A binder for this site on bacterial L-rhamnose mutarotase had to cover a chemically mixed surface. A helix and its flanking loops presented aromatic rings, small nonpolar groups and charged side chains close together. Burying nonpolar surface is generally favorable, but burying a charge without a partner is costly, and here the two were hard to separate.

Target sequence: MKRYTLALDLKEDPALISEYEYWHRAENGWPEIKKSIEEAGIANMEIYRTGNRLFMIMETEDHFTFEQKSKMDASNTRVQEWEQLMWKFQQPLPWAQEGEKWIMMNKIFELHP

The starting design was a 75-residue minibinder with three helices: NLFNFESKEEARAFLEGMADFLQQLIKSPEFRALYEQAAKDERDGNEEAARPARQFIHAVFGALAVVREELERLQ

Backbone model:
Amino acid sequence: MKRYTLALDLKEDPALISEYEYWHRAENGWPEIKKSIEEAGIANMEIYRTGNRLFMIMETEDHFTFEQKSKMDASNTRVQEWEQLMWKFQQPLPWAQEGEKWIMMNKIFELHP
Amino acid sequence: NLFNFESKEEARAFLEGMADFLQQLIKSPEFRALYEQAAKDERDGNEEAARPARQFIHAVFGALAVVREELERLQ
Repeated sequence: MKRYTLALDLKEDPALISEYEYWHRAENGWPEIKKSIEEAGIANMEIYRTGNRLFMIMETEDHFTFEQKSKMDASNTRVQEWEQLMWKFQQPLPWAQEGEKWIMMNKIFELHP
Repeated sequence: NLFNFESKEEARAFLEGMADFLQQLIKSPEFRALYEQAAKDERDGNEEAARPARQFIHAVFGALAVVREELERLQ
């Protein structure tokens, strides 16, 4: 089991933030997106918000790779539609490279190494 | 706050009613159809056709954000 932590911003517009959270409530999300996440080998995913900053924790099976998930997403029409919708709300971090959304965070402290 | 409420209880009840109304509106078939048509117009590059619906959608979610923020202040 692998663990990843990622960051992303939302545009600083309360209406857009409210709408983003609407789509992430369990009853409003797209079932095809949940399925795609599970099929990629992601065992758990949580997203937290403070202001316009998002923090994601992912737990994955050992064979999971971001490259493989990206290939699966590219051939999944519903995932592509979801990603297009998400661009309405998301704001890449200043140091994100072209086309990057979620950015991997570096661990800088561990109480019990 | 623009409303003259005589108690915290009255203010909370009004805001909860507004939040419920806005959530019911967002869930309505009419609102969902408007949302999906605007999204389609945007995907097709038809920004002028999409603009009125986008503005309305923005206002609805903005109102909900304000109502929920005020409900938190009344905790």

All structures and effects on binding described here were computed, and none was tested by experiment.

In the starting model, the binder's I26 (helix 1) and R32 (helix 2) met the target's Y22, while Y35 (helix 2) met the target's E19 and W23. On binder helix 3, H58, F61 and A65 lay along the target from D13 to Y22. Each variant made swaps in the binder, beginning from the best design so far.

## Variant 1

In silico, H58R+F61W was expected to lower affinity sharply. The binder's H58 had hydrogen-bonded to the target's D13 and rested against A15, while its F61 had covered the target's A15, S18, E19 and Y22. The variant had no reliable docking position. Both replacements were larger and may have crowded the target helix, so the pair was dropped.

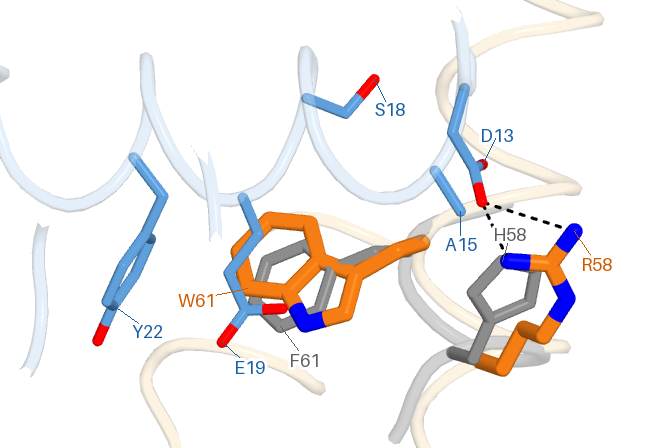
H58R+F61W near the target's D13, A15, S18, E19 and Y22, with old side chains gray, new ones orange and target residues blue. In every panel, a dashed line is a polar contact in that particular model; the text counts only contacts that most of the models share.

## Variant 2

H58E+G62A seemed to diminish predicted affinity greatly and was discarded. Glutamate replaced a hydrogen-bond partner of the target's D13 with a like charge, a plausible source of repulsion. Alanine added a methyl group on binder helix 3, where G62 had grazed the target's A15. No dependable complex emerged.

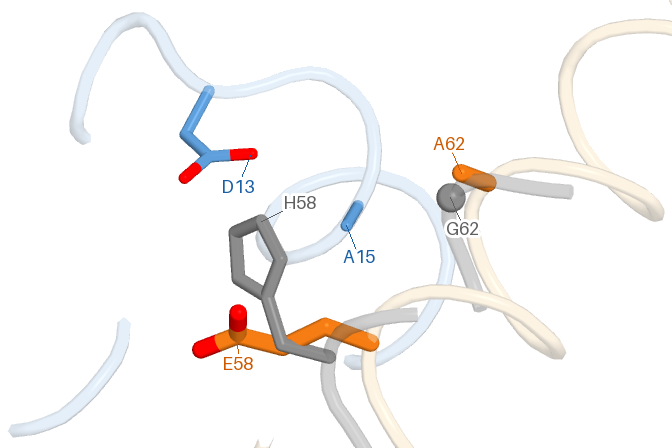
H58E+G62A beside the target's D13 and A15.

## Variant 3

The I26E+G62Q variant looked like a worse binder in the models than the best design so far, which remained the starting design. Glutamate put a charge where the binder's I26 had offered a nonpolar surface to the target's Y22, and glutamine added bulk near the target's A15. Either could explain why the binder's placement became uncertain.

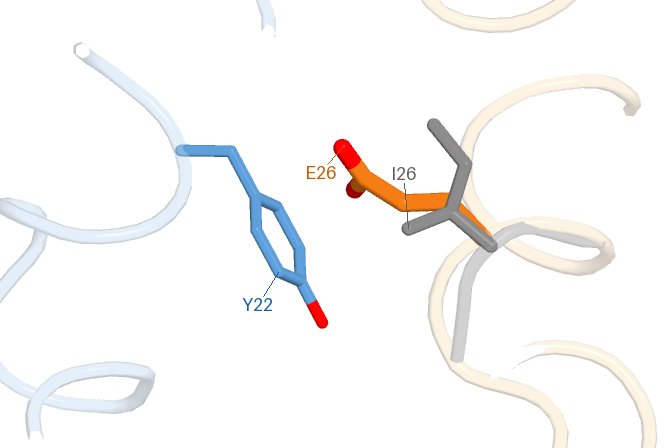
I26E near the target's Y22, with the variant laid onto the earlier design's pose.

## Variant 4

In silico, Y35M+H58P left affinity about the same, and it was not adopted. Methionine gave up tyrosine's hydrogen bonds to the target's E19 and W23 but lay against both and reached Y22. Proline lost the bond to the target's D13 and only brushed A15.

The binder shifted. Its R32 left the target's Y22 for N28, its E36 met the target's W23, and its F61 lost a backbone hydrogen bond to the target's S18. Gains and losses may have cancelled.

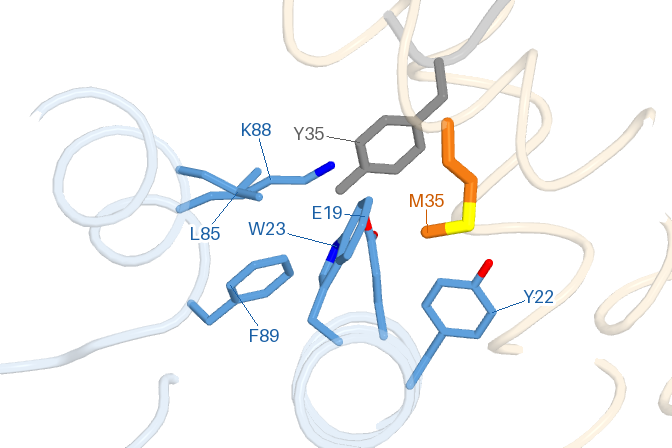
Y35M among the target's E19, Y22, W23, L85, K88 and F89.

## Variant 5

H58V+F61A seemed to cut predicted affinity severely and was rejected. Valine could not hydrogen-bond to the target's D13, and alanine lacked the ring that had spanned the target helix from A15 to Y22. The model found no settled arrangement, perhaps because too little of binder helix 3 still reached the target.

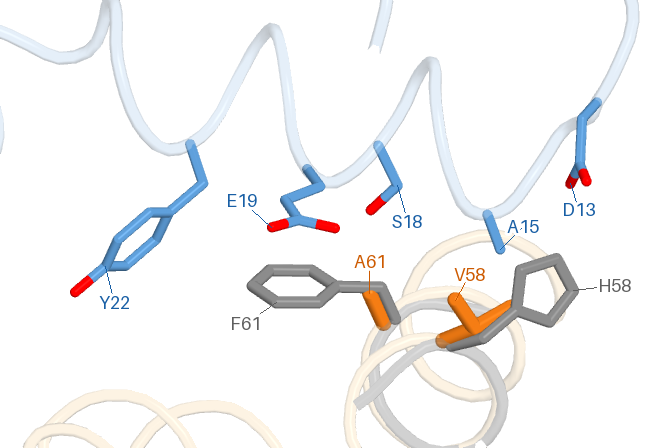
H58V+F61A overlaid on the earlier design's pose, near the target's D13, A15, S18, E19 and Y22.

## Variant 6

The R32E+I57K variant looked like a far worse binder in the models than the best design so far and was set aside. The first swap reversed the charge of a residue that had hydrogen-bonded to the target's Y22. The second put lysine on binder helix 3, where I57 had lightly touched the target's E19. Opposite charges can pair, but no credible docking emerged to support that here.

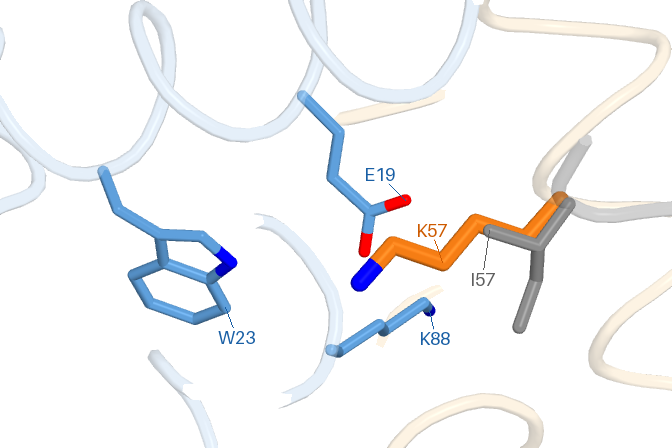
I57K near the target's E19, W23 and K88, with the variant placed on the earlier design's pose.

## Variant 7

In silico, R32E+G62A had little effect on affinity, so the starting design stayed. The binder's E32 lost arginine's bond to the target's Y22 and found no lasting partner, while A62 skimmed the target's A15 as glycine had. Since these swaps were tolerated together, H58E and I57K became the likelier causes of the losses in variants 2 and 6.

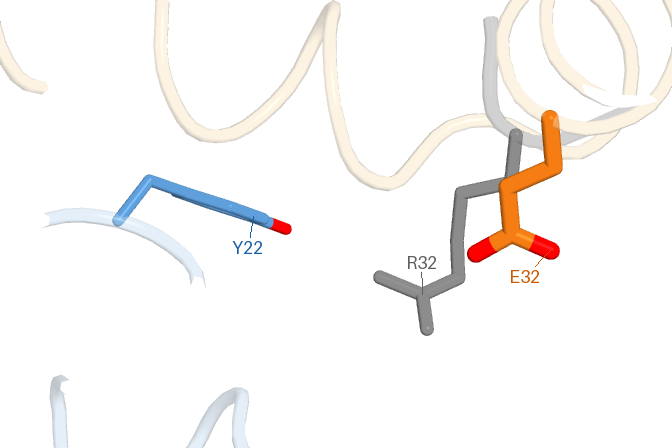
R32E beside the target's Y22.

## Variant 8

F61I+G62A seemed to diminish predicted affinity greatly, gave no trustworthy complex and was dropped. G62A had been tolerated in variant 7, which pointed toward F61I. Isoleucine remained hydrophobic, but its short, branched shape probably could not replace a flat ring across the target's A15, S18, E19 and Y22.

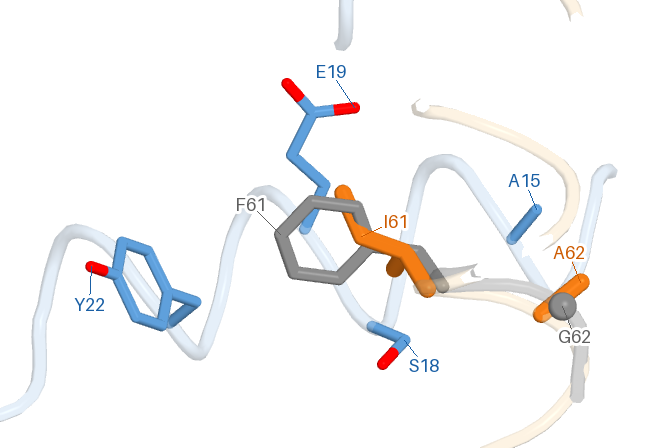
F61I+G62A superimposed on the earlier design's pose, by the target's A15, S18, E19 and Y22.

## Variant 9

The R32F+Y35F variant looked like a much poorer binder in the models than the best design so far and was discarded. It removed the side-chain hydrogen bonds from binder helix 2 to the target's E19, Y22 and W23, and its docking was unresolved. Variants 4 and 7 had tolerated losing these bonds in other combinations, so fitting two rigid rings may have been the greater difficulty.

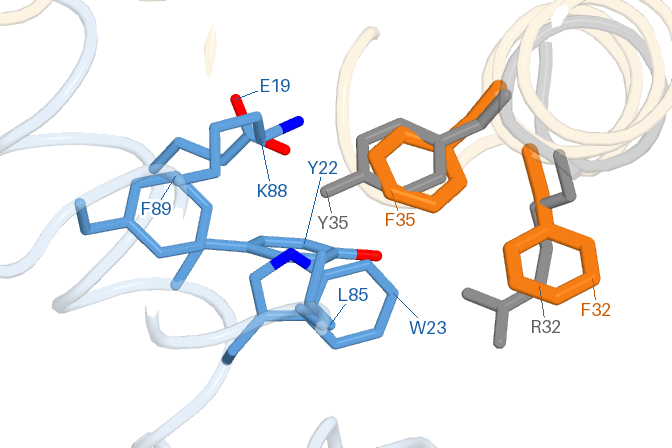
R32F+Y35F near the target's E19, Y22, W23, L85, K88 and F89.

## Variant 10

In silico, F61K+L64Q was expected to lower affinity steeply, and it was rejected. Lysine replaced the binder's ring with a charged chain, and glutamine replaced a helix 3 leucine that had just reached the target's S18. No stable placement was found. Any attraction to the target's E19 apparently failed to repay the loss of nonpolar surface.

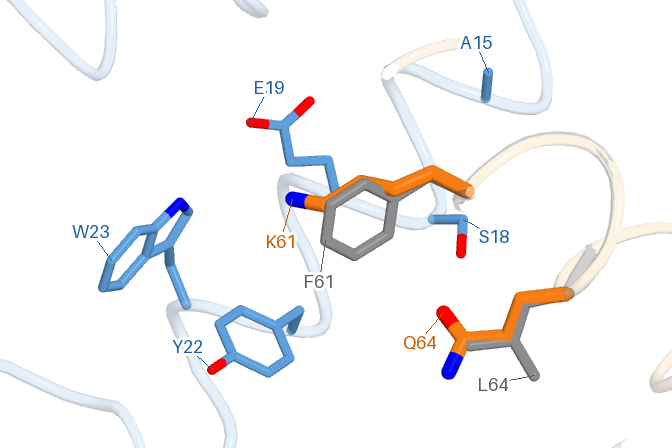
F61K+L64Q laid onto the earlier design's pose, near the target's A15, S18, E19, Y22 and W23.

## Variant 11

Y35M+R68Y seemed to enhance predicted affinity greatly and became the best design so far. The binder's M35 again lay against the target's E19, Y22 and W23, its flexible chain plausibly adapting to the rings. On binder helix 3, Y68 made no persistent contact, but the swap removed a positive charge close to the target's R25.

The binder shifted, losing the backbone bond from its F61 to the target's S18. Its R32 and E36 both came against the target's W23, and R32 also hydrogen-bonded to the backbone of the target's N28. Unlike variant 4, this one retained H58 and relieved a likely repulsion, but neither swap's share was isolated.

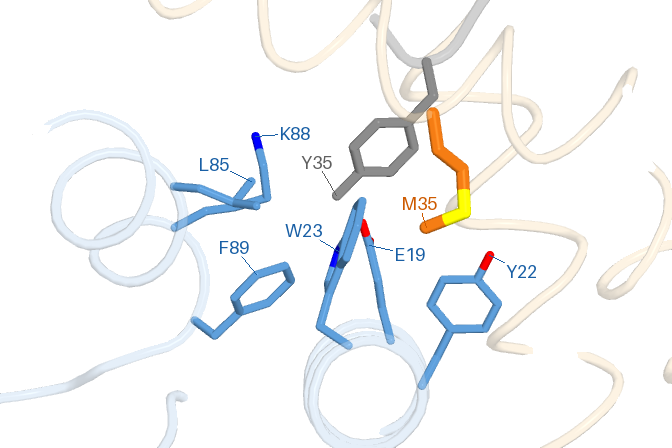
Y35M with the target's E19, Y22, W23, L85, K88 and F89.

## Variant 12

The I26M+R54L variant looked like neither a better nor a worse binder in the models than the best design so far, and it was not kept. Methionine touched the target's Y22 more lightly than isoleucine had. On binder helix 3, leucine gave up R54's salt bridge to the target's E19 and most of its contact with K88, but also ended a like-charge encounter with that lysine.

The binder's E42 lost its salt bridge to the target's K88, while its R43 gained a backbone hydrogen bond to the target's Q84. These exchanges may have balanced.

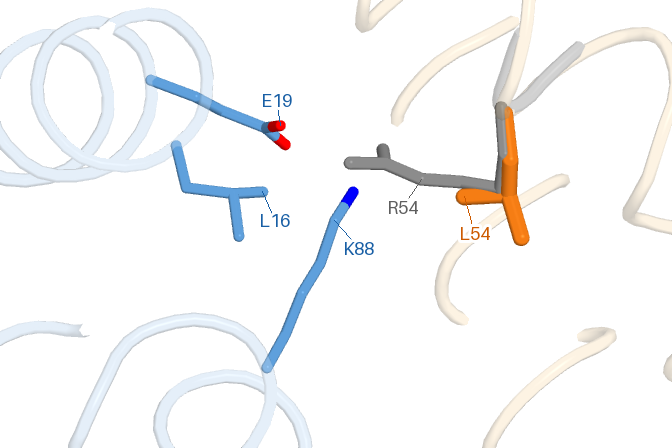
R54L near the target's L16, E19 and K88.

## Variant 13

In silico, M35R+E36M was expected to lower affinity sharply, and it was dropped. Arginine brought a charge to the binder position that had nestled against the target's E19, Y22 and W23. Methionine removed the carboxylate with which the binder's E36 had hydrogen-bonded to the target's W30. Either could have disturbed the fit around these aromatic residues, and no convincing complex formed in the model.

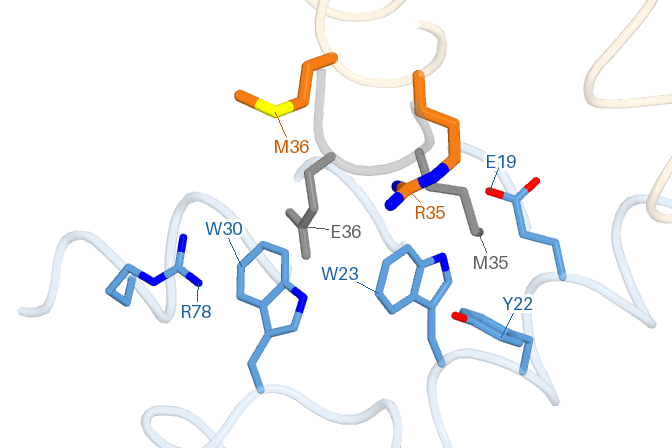
M35R+E36M near the target's E19, Y22, W23, W30 and R78.

## Variant 14

Q23N+E42S seemed to enhance predicted affinity and was carried forward with Y35M+R68Y. Position 23 on binder helix 1 had no consistent target contact before or after. On helix 2, serine surrendered E42's salt bridge to the target's K88 and only grazed Q84, while the binder's H58 gained contact with the target's L16. Exposed salt bridges often contribute little, but these contacts did not clearly explain the gain or assign it to either swap.

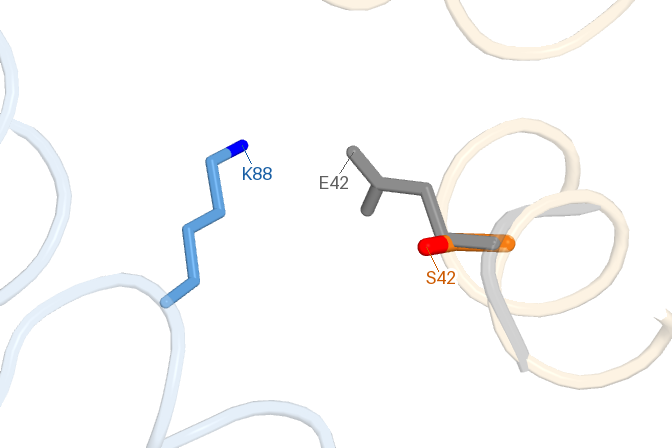
E42S beside the target's K88.

## Variant 15

The E36L+F61A variant looked like a far worse binder in the models than the best design so far and was rejected. Leucine could not keep the hydrogen bond to the target's W30, and alanine again removed the ring covering the target's A15, S18, E19 and Y22. Docking became unreliable, as in variant 5, perhaps because two binder helices lost contacts at once.

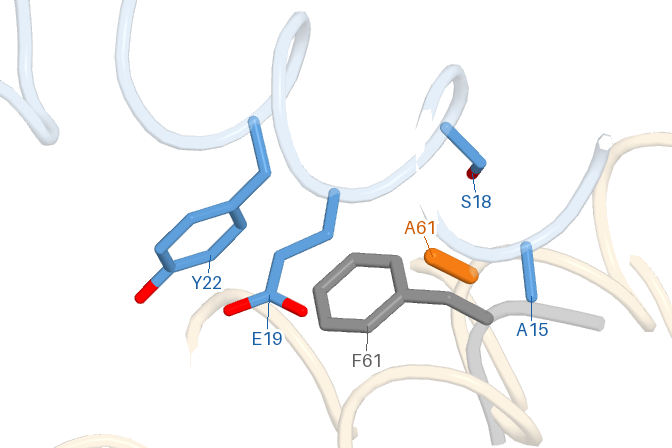
F61A overlaid on the earlier design's pose, near the target's A15, S18, E19 and Y22.

## Variant 16

In silico, R54W+H58M was expected to reduce affinity heavily, and it was discarded. Tryptophan put a bulky ring where the binder's R54 had lain along the target's K88. Methionine replaced a histidine that had bonded to the target's D13 and touched A15 and L16. The binder's position could not be established, and crowding or the lost bond might each have contributed.

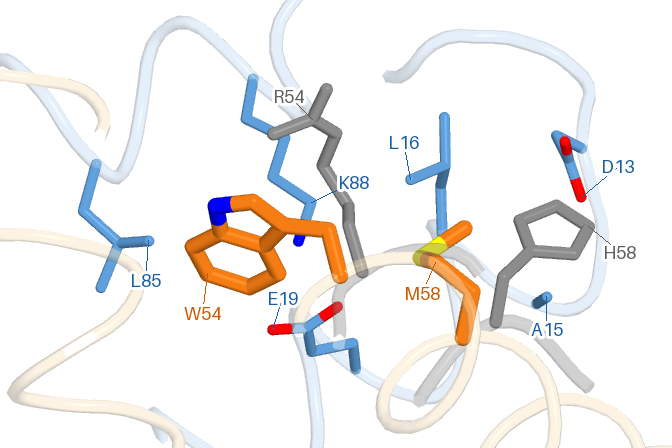
R54W+H58M near the target's D13, A15, L16, E19, L85 and K88.

## Variant 17

I26L+R32L seemed to diminish predicted affinity greatly and was not kept. Both leucines made only glancing contact with the target's Y22. The binder's R32 had hydrogen-bonded to the target's Y22 and N28 backbone and leaned against W23, and all of this disappeared. The binder's E36 also lost the target's W23 and W30, and its R54 lost the target's K88. Arginine 32, replaceable in variant 7, may have mattered more in the shifted arrangement, although I26L could share responsibility.

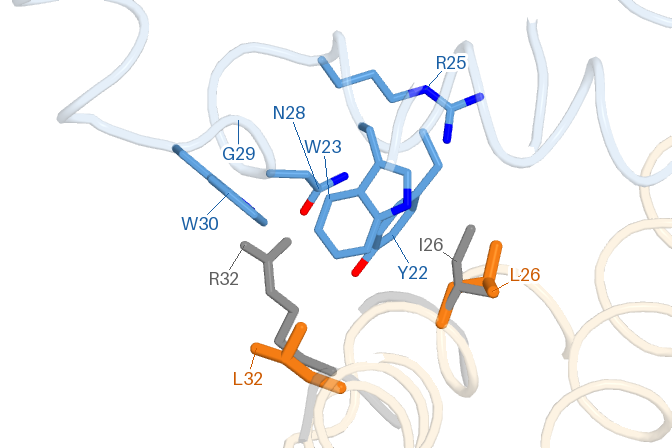
I26L+R32L near the target's Y22, W23, R25, N28, G29 and W30.

## What the predictions favored

The best design overall was variant 14, carrying Q23N+Y35M+E42S+R68Y. It had a confidently modeled interface and was predicted to bind far better than the starting design.

Final sequence: NLFNFESKEEARAFLEGMADFLNQLIKSPEFRALMEQAAKDSRDGNEEAARPARQFIHAVFGALAVVYEELERLQ

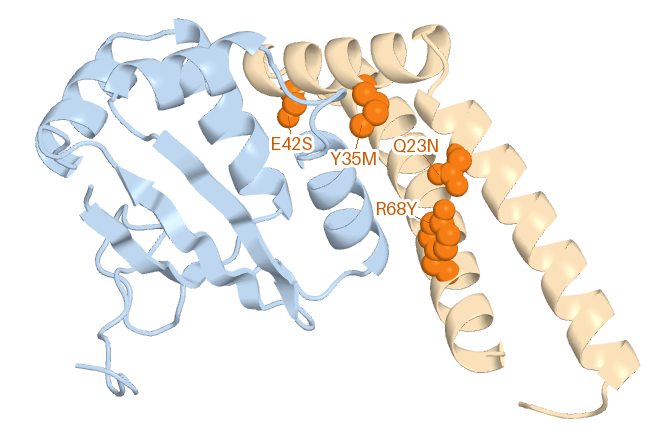
The final complex, with the target pale blue, the binder pale orange and side chains that differ from the start as orange spheres.

On binder helix 3, the predictions favored phenylalanine at 61, covering the target's A15, S18, E19 and Y22. Every variant that replaced it fared far worse, though each carried a second swap. Histidine at 58 suited the target's D13, A15 and L16, and only proline, paired with Y35M, was tolerated in its place. The binder's small A65 fitted against the target's P14.

Around the target's Y22, W23 and W30, the models favored a nonpolar isoleucine at binder position 26 and a flexible methionine at 35, with arginine at 32 and glutamate at 36 supplying both contact surface and hydrogen bonds. Farther out, the binder's R43 paired with the target's E81 and its R54 lay along the target's K88, while a salt bridge to that lysine appeared dispensable.

The predictions argued for avoiding an acid opposite the target's D13, new charges at binder positions 26, 35, 57 and 61, and probably a positive charge facing the target's R25. They also discouraged replacing the hydrogen-bonding side chains at binder positions 32 and 36 with purely hydrophobic ones.